# Mutating an antibody Fv against nuclear transport factor 2

The starting design was an antibody Fv set against the loops and strands of nuclear transport factor 2 from Stramenopiles. All structures and binding outcomes here were predicted by computer, and none was measured.

Target sequence: MSAEDVAKAFVQHYYTTFDANRAGLASLYQDVSNMSWEGTMSTGQQAIMAKLQALPPVRHEYPTIDIQPSTSGNAMIIFVQGKLQIEENPPIQFTQVFQLVAHQPGQYYIHNDVFRLQYG

Starting design: VH: EVQLVQSGAEVKKPGASVKVSCKASGYTFTKYSIHWVRQAPGQGLEWIGGIYLKWGRTYYRRKFQGRVTMTADTSTSTVYMELSSLRSEDTAVYYCARRLDSDKPYGSGLAYWGQGTLVTVSS VL: DVQVTQSPSSLSASVGDRVTITCRSSQSLEDSKGVNALSWYLHKPGKAPQLLIYDASNRASGVPDRFSGSGSGTDFTLTISSLQPEDFATYYCLQSFSAEKTFGQGTKVEIK

With each chain numbered sequentially, the interface centred on target E87, E88 and N89. Heavy-chain S33, Y52 and R99 and light-chain K101 engaged this acidic loop, while heavy-chain aromatic rings gathered around target P57. The light chain also reached target E38, A54 and Y119.

## Heavy-chain W55Y and R99S

W55 lay against target P57, V58, R59, Q85 and E87, while R99 formed salt bridges with E87 and E88. Mutating both was predicted to destabilize the complex, so the starting design remained the incumbent. No reliable pose emerged, but lost charge pairing was a plausible cause.

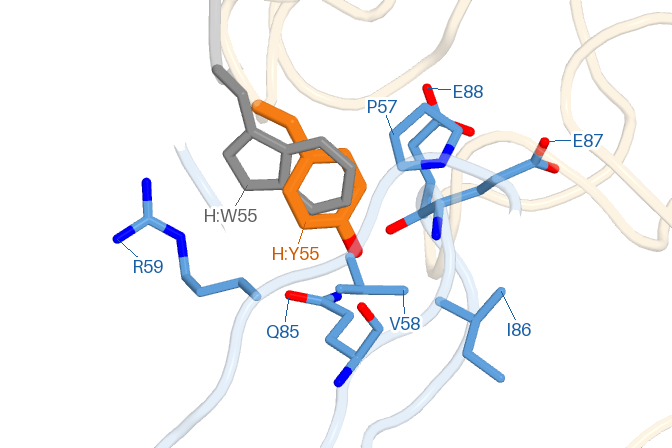
Heavy-chain W55Y overlaid on the starting pose near target P57 and E87, with the old side chain gray, the new one orange and target residues blue. Only one of the repeated predictions is pictured each time, with dashes for its possible hydrogen bonds; the text counts only contacts that most of the models share.

## Heavy-chain D103T, light-chain S32T and F97V

Light-chain S32 hydrogen-bonded to target E38; heavy-chain D103 and light-chain F97 only grazed target P90 and P56, respectively. Computed binding went up, and this candidate became the incumbent. T32 kept the hydrogen bond and added packing against E38, perhaps through its extra methyl group, though no mutation could be credited individually.

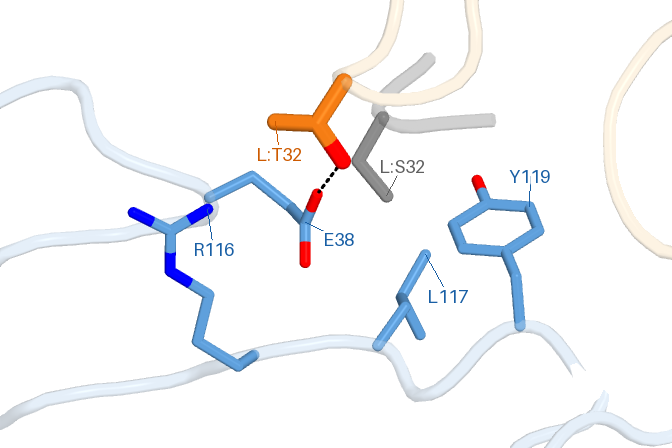
Light-chain S32T beside target E38 and Y119.

## Heavy-chain W55Y

In the incumbent, W55 rested on target P57, R59 and E87. Tyrosine left computed binding essentially unchanged and was not kept. It preserved the packing and hydrogen-bonded to the target backbone at Q85 and E87, suggesting that either ring served and that R99S had caused the earlier loss.

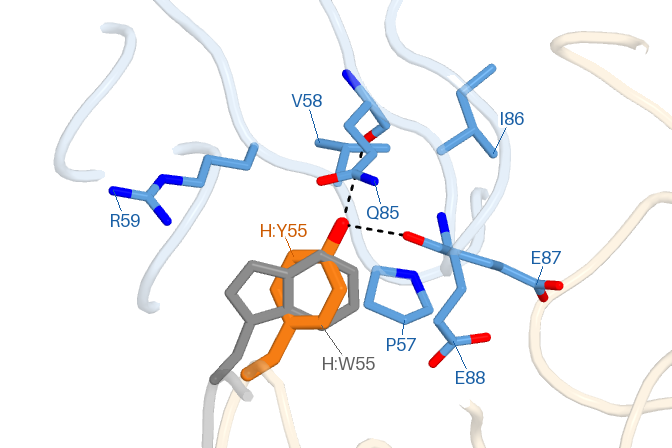
Heavy-chain W55Y beside target P57, Q85 and E87.

## Heavy-chain Y32V and Y106N

Y32 skimmed target E88, and Y106 leaned on target I86. Replacing both was predicted to destabilize the complex greatly. Losing nonpolar cover over I86 may have mattered, but the candidate could not be placed with confidence.

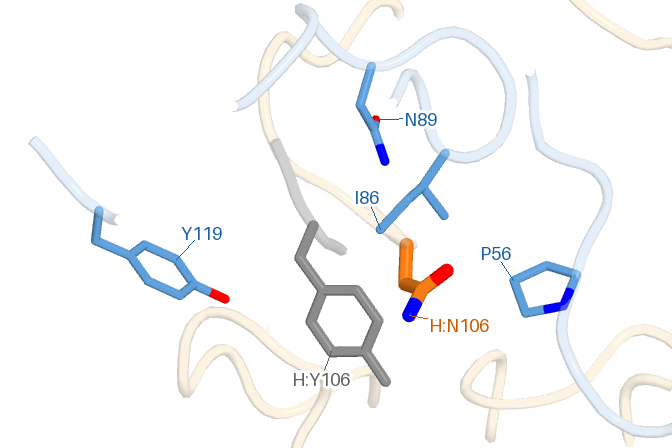
Heavy-chain Y106N overlaid on the incumbent's pose near target I86 and N89.

## Heavy-chain W55D, R99S and P105V

W55 and R99 both contacted the target's acidic loop, while P105 met target N89 and I92. Computed binding fell steeply. The pose was uncertain, although adding an acid and removing a base near two glutamates probably worsened the charge balance.

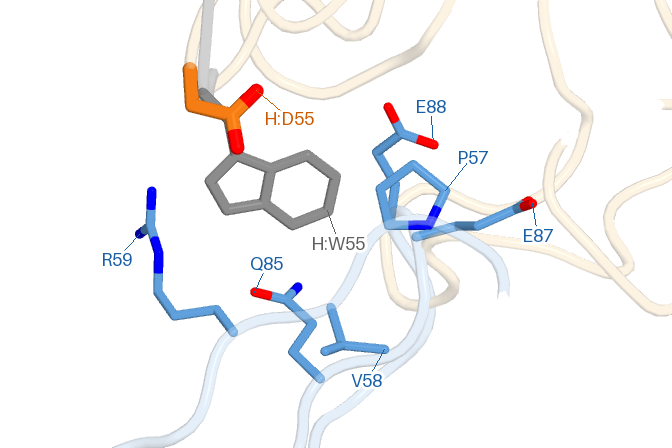
Heavy-chain W55D overlaid on the incumbent's pose near target R59 and E87.

## Heavy-chain S33D, W55Y and R99H

S33 hydrogen-bonded to target E88, W55 touched E87, and R99 paired with both. The prediction was a much less stable complex, with no dependable pose. Aspartate may have repelled E88, and histidine, usually neutral, would poorly replace arginine's charge.

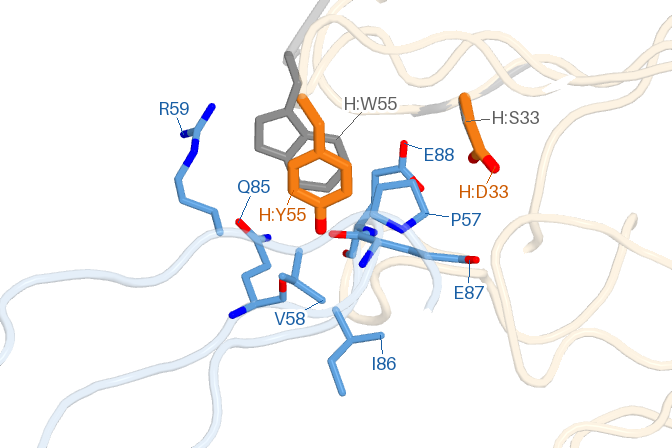
Heavy-chain W55Y and S33D overlaid on the incumbent's pose near target E87 and E88.

## Heavy-chain S33T, R99K and P105L

The original residues supplied hydrogen bonds to target E88 and N89. Computed binding went down sharply, and the geometry remained unresolved. Since a hydroxyl and a positive charge were both retained, side-chain shape or proline's rigidity may have mattered.

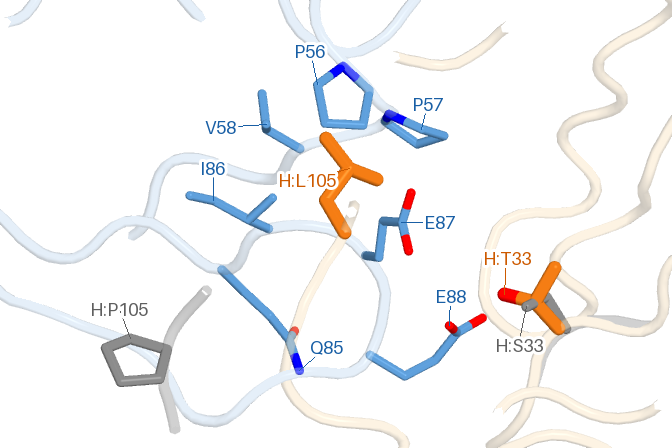
Heavy-chain P105L and S33T overlaid on the incumbent's pose near target I86 and E88.

## Heavy-chain Y59F and G107R, light-chain T32I

Heavy-chain Y59 contacted target P57, the G107 backbone bonded to target N89, and light-chain T32 bonded to target E38. Together the mutations were predicted to destabilize the complex. Without a trustworthy pose, crowding at the former glycine was only one possible explanation.

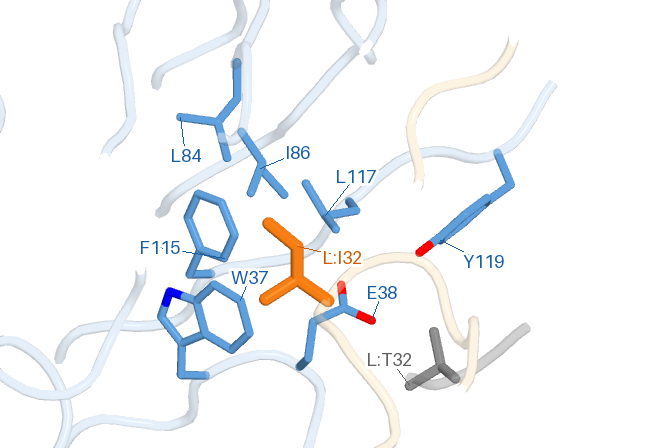
Light-chain T32I overlaid on the incumbent's pose near target W37, E38 and L117.

## Heavy-chain Y59S

This mutation removed a ring lying against target P57. Predicted stability stayed about level, and the incumbent stood. Serine made no lasting target contact, so the ring appeared dispensable.

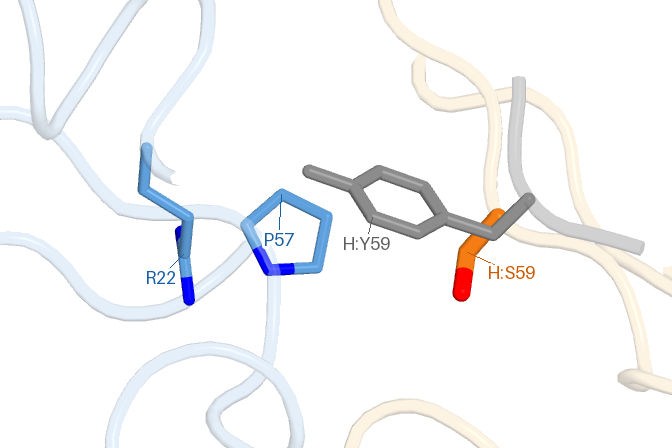
Heavy-chain Y59S with target R22 and P57.

## Heavy-chain Y52T

Y52 nestled against target P57, E87 and E88 and hydrogen-bonded to E87. With threonine, computed binding went down. No pose was well defined, but the short side chain probably could not span those residues.

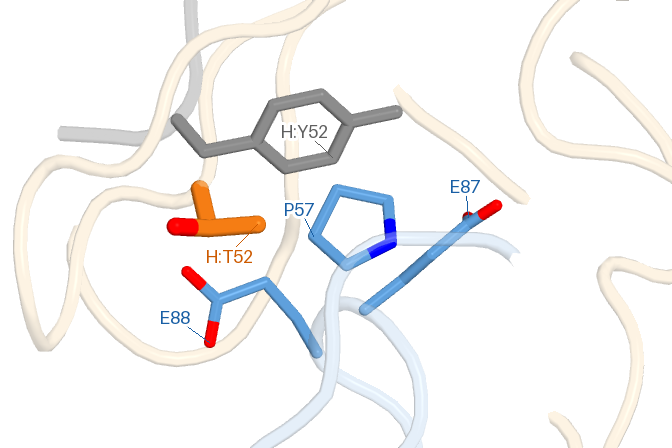
Heavy-chain Y52T with target P57, E87 and E88.

## Light-chain T32R

T32 touched and hydrogen-bonded to target E38. Arginine was predicted to stabilize the complex and was carried forward. It formed a salt bridge with E38 and reached target Y119, gains that apparently outweighed its closeness to the positive target R116.

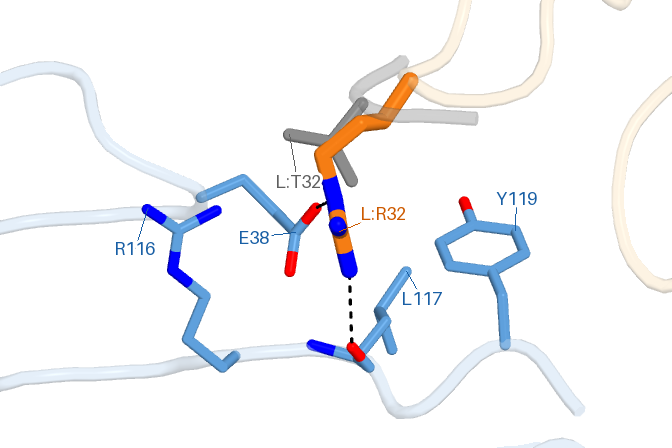
Light-chain T32R among target E38, R116 and Y119.

## Heavy-chain Y32R

Heavy-chain Y32 made only glancing contact with target E88. Computed binding rose, giving a new incumbent. Arginine also scarcely reached E88, so its contacts did not explain the gain; longer-range attraction to the acidic loop might have.

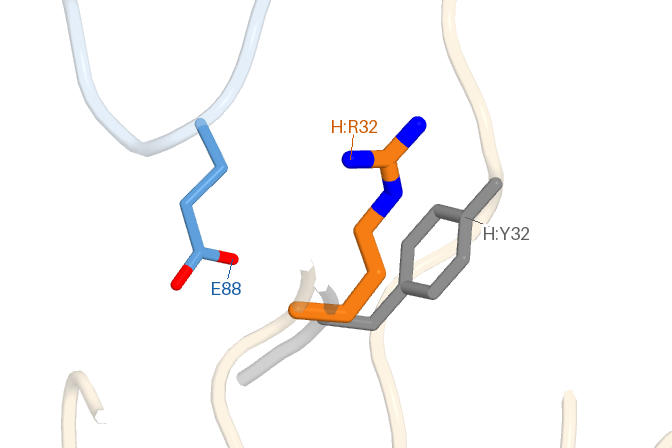
Heavy-chain Y32R near target E88.

## Heavy-chain S102H and P105W, light-chain R32W

Heavy-chain S102 brushed target N89 and P90, heavy-chain P105 sat on target I92, and light-chain R32 paired with target E38. These mutations were predicted to destabilize the complex severely. Both tryptophans found broad contacts, including target Y119, but H102 made no steady contact and the salt bridge vanished. Added bulk apparently failed to repay what was lost.

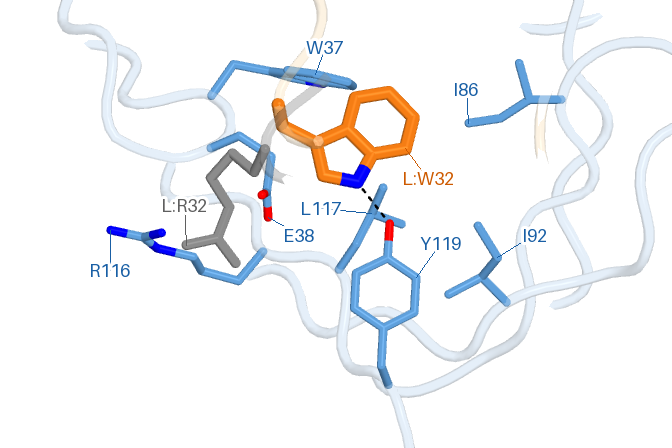
Light-chain R32W among target W37, E38, L117 and Y119.

## Light-chain D31L and R32I

D31 had no consistent target partner, whereas R32 held the salt bridge to target E38. Computed binding went up, and both mutations entered the incumbent. L31 settled against target P56 and I86, and I32 against W37, L117 and Y119. Burying this hydrophobic patch probably more than offset the lost bridge, though neither mutation was tested alone.

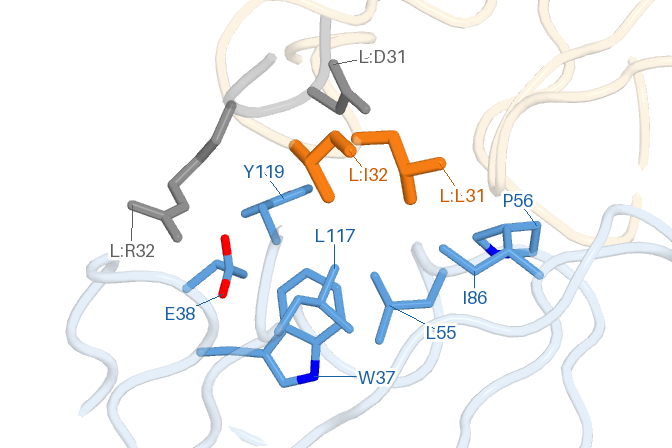
Light-chain D31L and R32I among target W37, P56, I86, L117 and Y119.

## Heavy-chain Y52R, T103V and Y106S

Y52 still spanned target P57, E87 and E88, while T103 and Y106 lightly touched target P90 and N89, respectively. A large drop in computed binding followed. R52 gained a salt bridge with E88, but heavy-chain R57 and G107 lost hydrogen bonds to target V58 and N89, suggesting a disturbed fit.

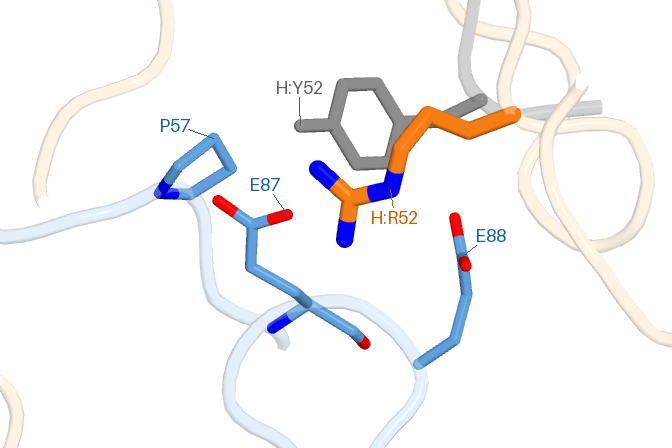
Heavy-chain Y52R beside target P57, E87 and E88.

## Heavy-chain Y52T in a new background

Threonine again replaced the ring that contacted target P57, E87 and E88. As before, it was predicted to destabilize the complex. T52 merely brushed E88, supporting the inference that tyrosine's reach and hydrogen bond mattered.

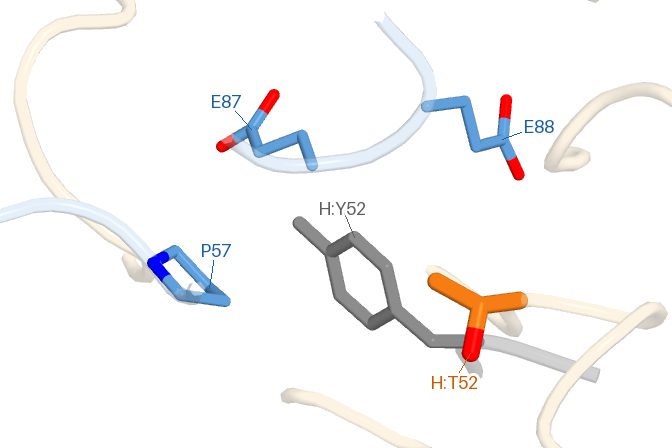
Heavy-chain Y52T near target P57, E87 and E88.

## Heavy-chain R99T, light-chain I32N and S98L

Heavy-chain R99 engaged target E88 and N89, light-chain I32 covered the hydrophobic patch, and light-chain S98 met target A54. Computed binding went far down. L98 retained its contact, but T99 hardly reached E88, and N32 kept only target Y119. Either loss could have contributed.

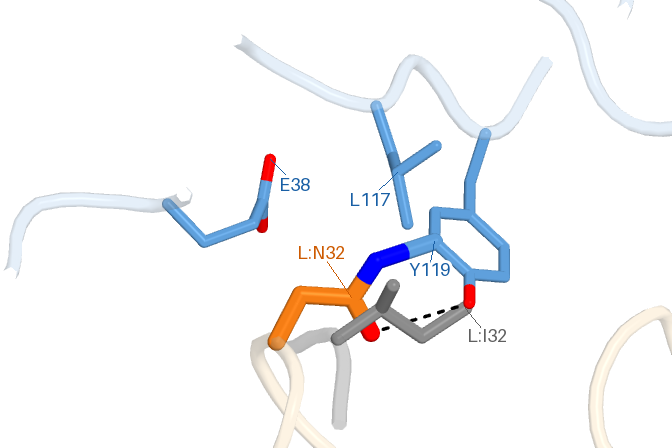
Light-chain I32N near target E38, L117 and Y119, with the incumbent overlaid on the candidate's pose.

## The final design and what the target wants

The best design carried heavy-chain Y32R and D103T with light-chain D31L, S32I and F97V. Its interface was confidently modelled, and its computed binding stood far above that of the starting design.

Final design: VH: EVQLVQSGAEVKKPGASVKVSCKASGYTFTKRSIHWVRQAPGQGLEWIGGIYLKWGRTYYRRKFQGRVTMTADTSTSTVYMELSSLRSEDTAVYYCARRLDSTKPYGSGLAYWGQGTLVTVSS VL: DVQVTQSPSSLSASVGDRVTITCRSSQSLELIKGVNALSWYLHKPGKAPQLLIYDASNRASGVPDRFSGSGSGTDFTLTISSLQPEDFATYYCLQSVSAEKTFGQGTKVEIK

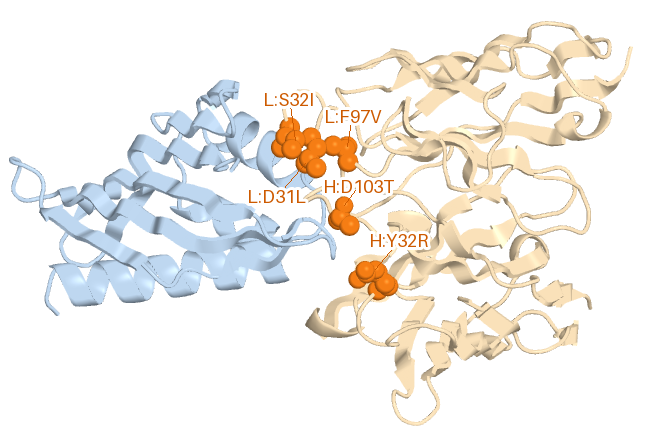
The final complex, with the target pale blue, the binder pale orange and side chains that differ from the start as orange spheres.

The predictions favored hydrogen-bond donors and positive charge around target E87 to N89, supplied by heavy-chain R32, S33 and R99 and light-chain K101. Over target P57, they favored tyrosine at heavy-chain 52 and accepted tryptophan or tyrosine at 55, while the ring at 59 was optional. At light-chain 31 and 32, they preferred an aliphatic pair covering target W37, P56, I86, L117 and Y119, even over a salt bridge to E38.

The clearest change to avoid was shortening heavy-chain Y52. With less certainty, because these mutations came only in combinations, the predictions also disfavored replacing heavy-chain R99, P105, Y106 or G107 and placing acidic side chains beside the target's acidic loop.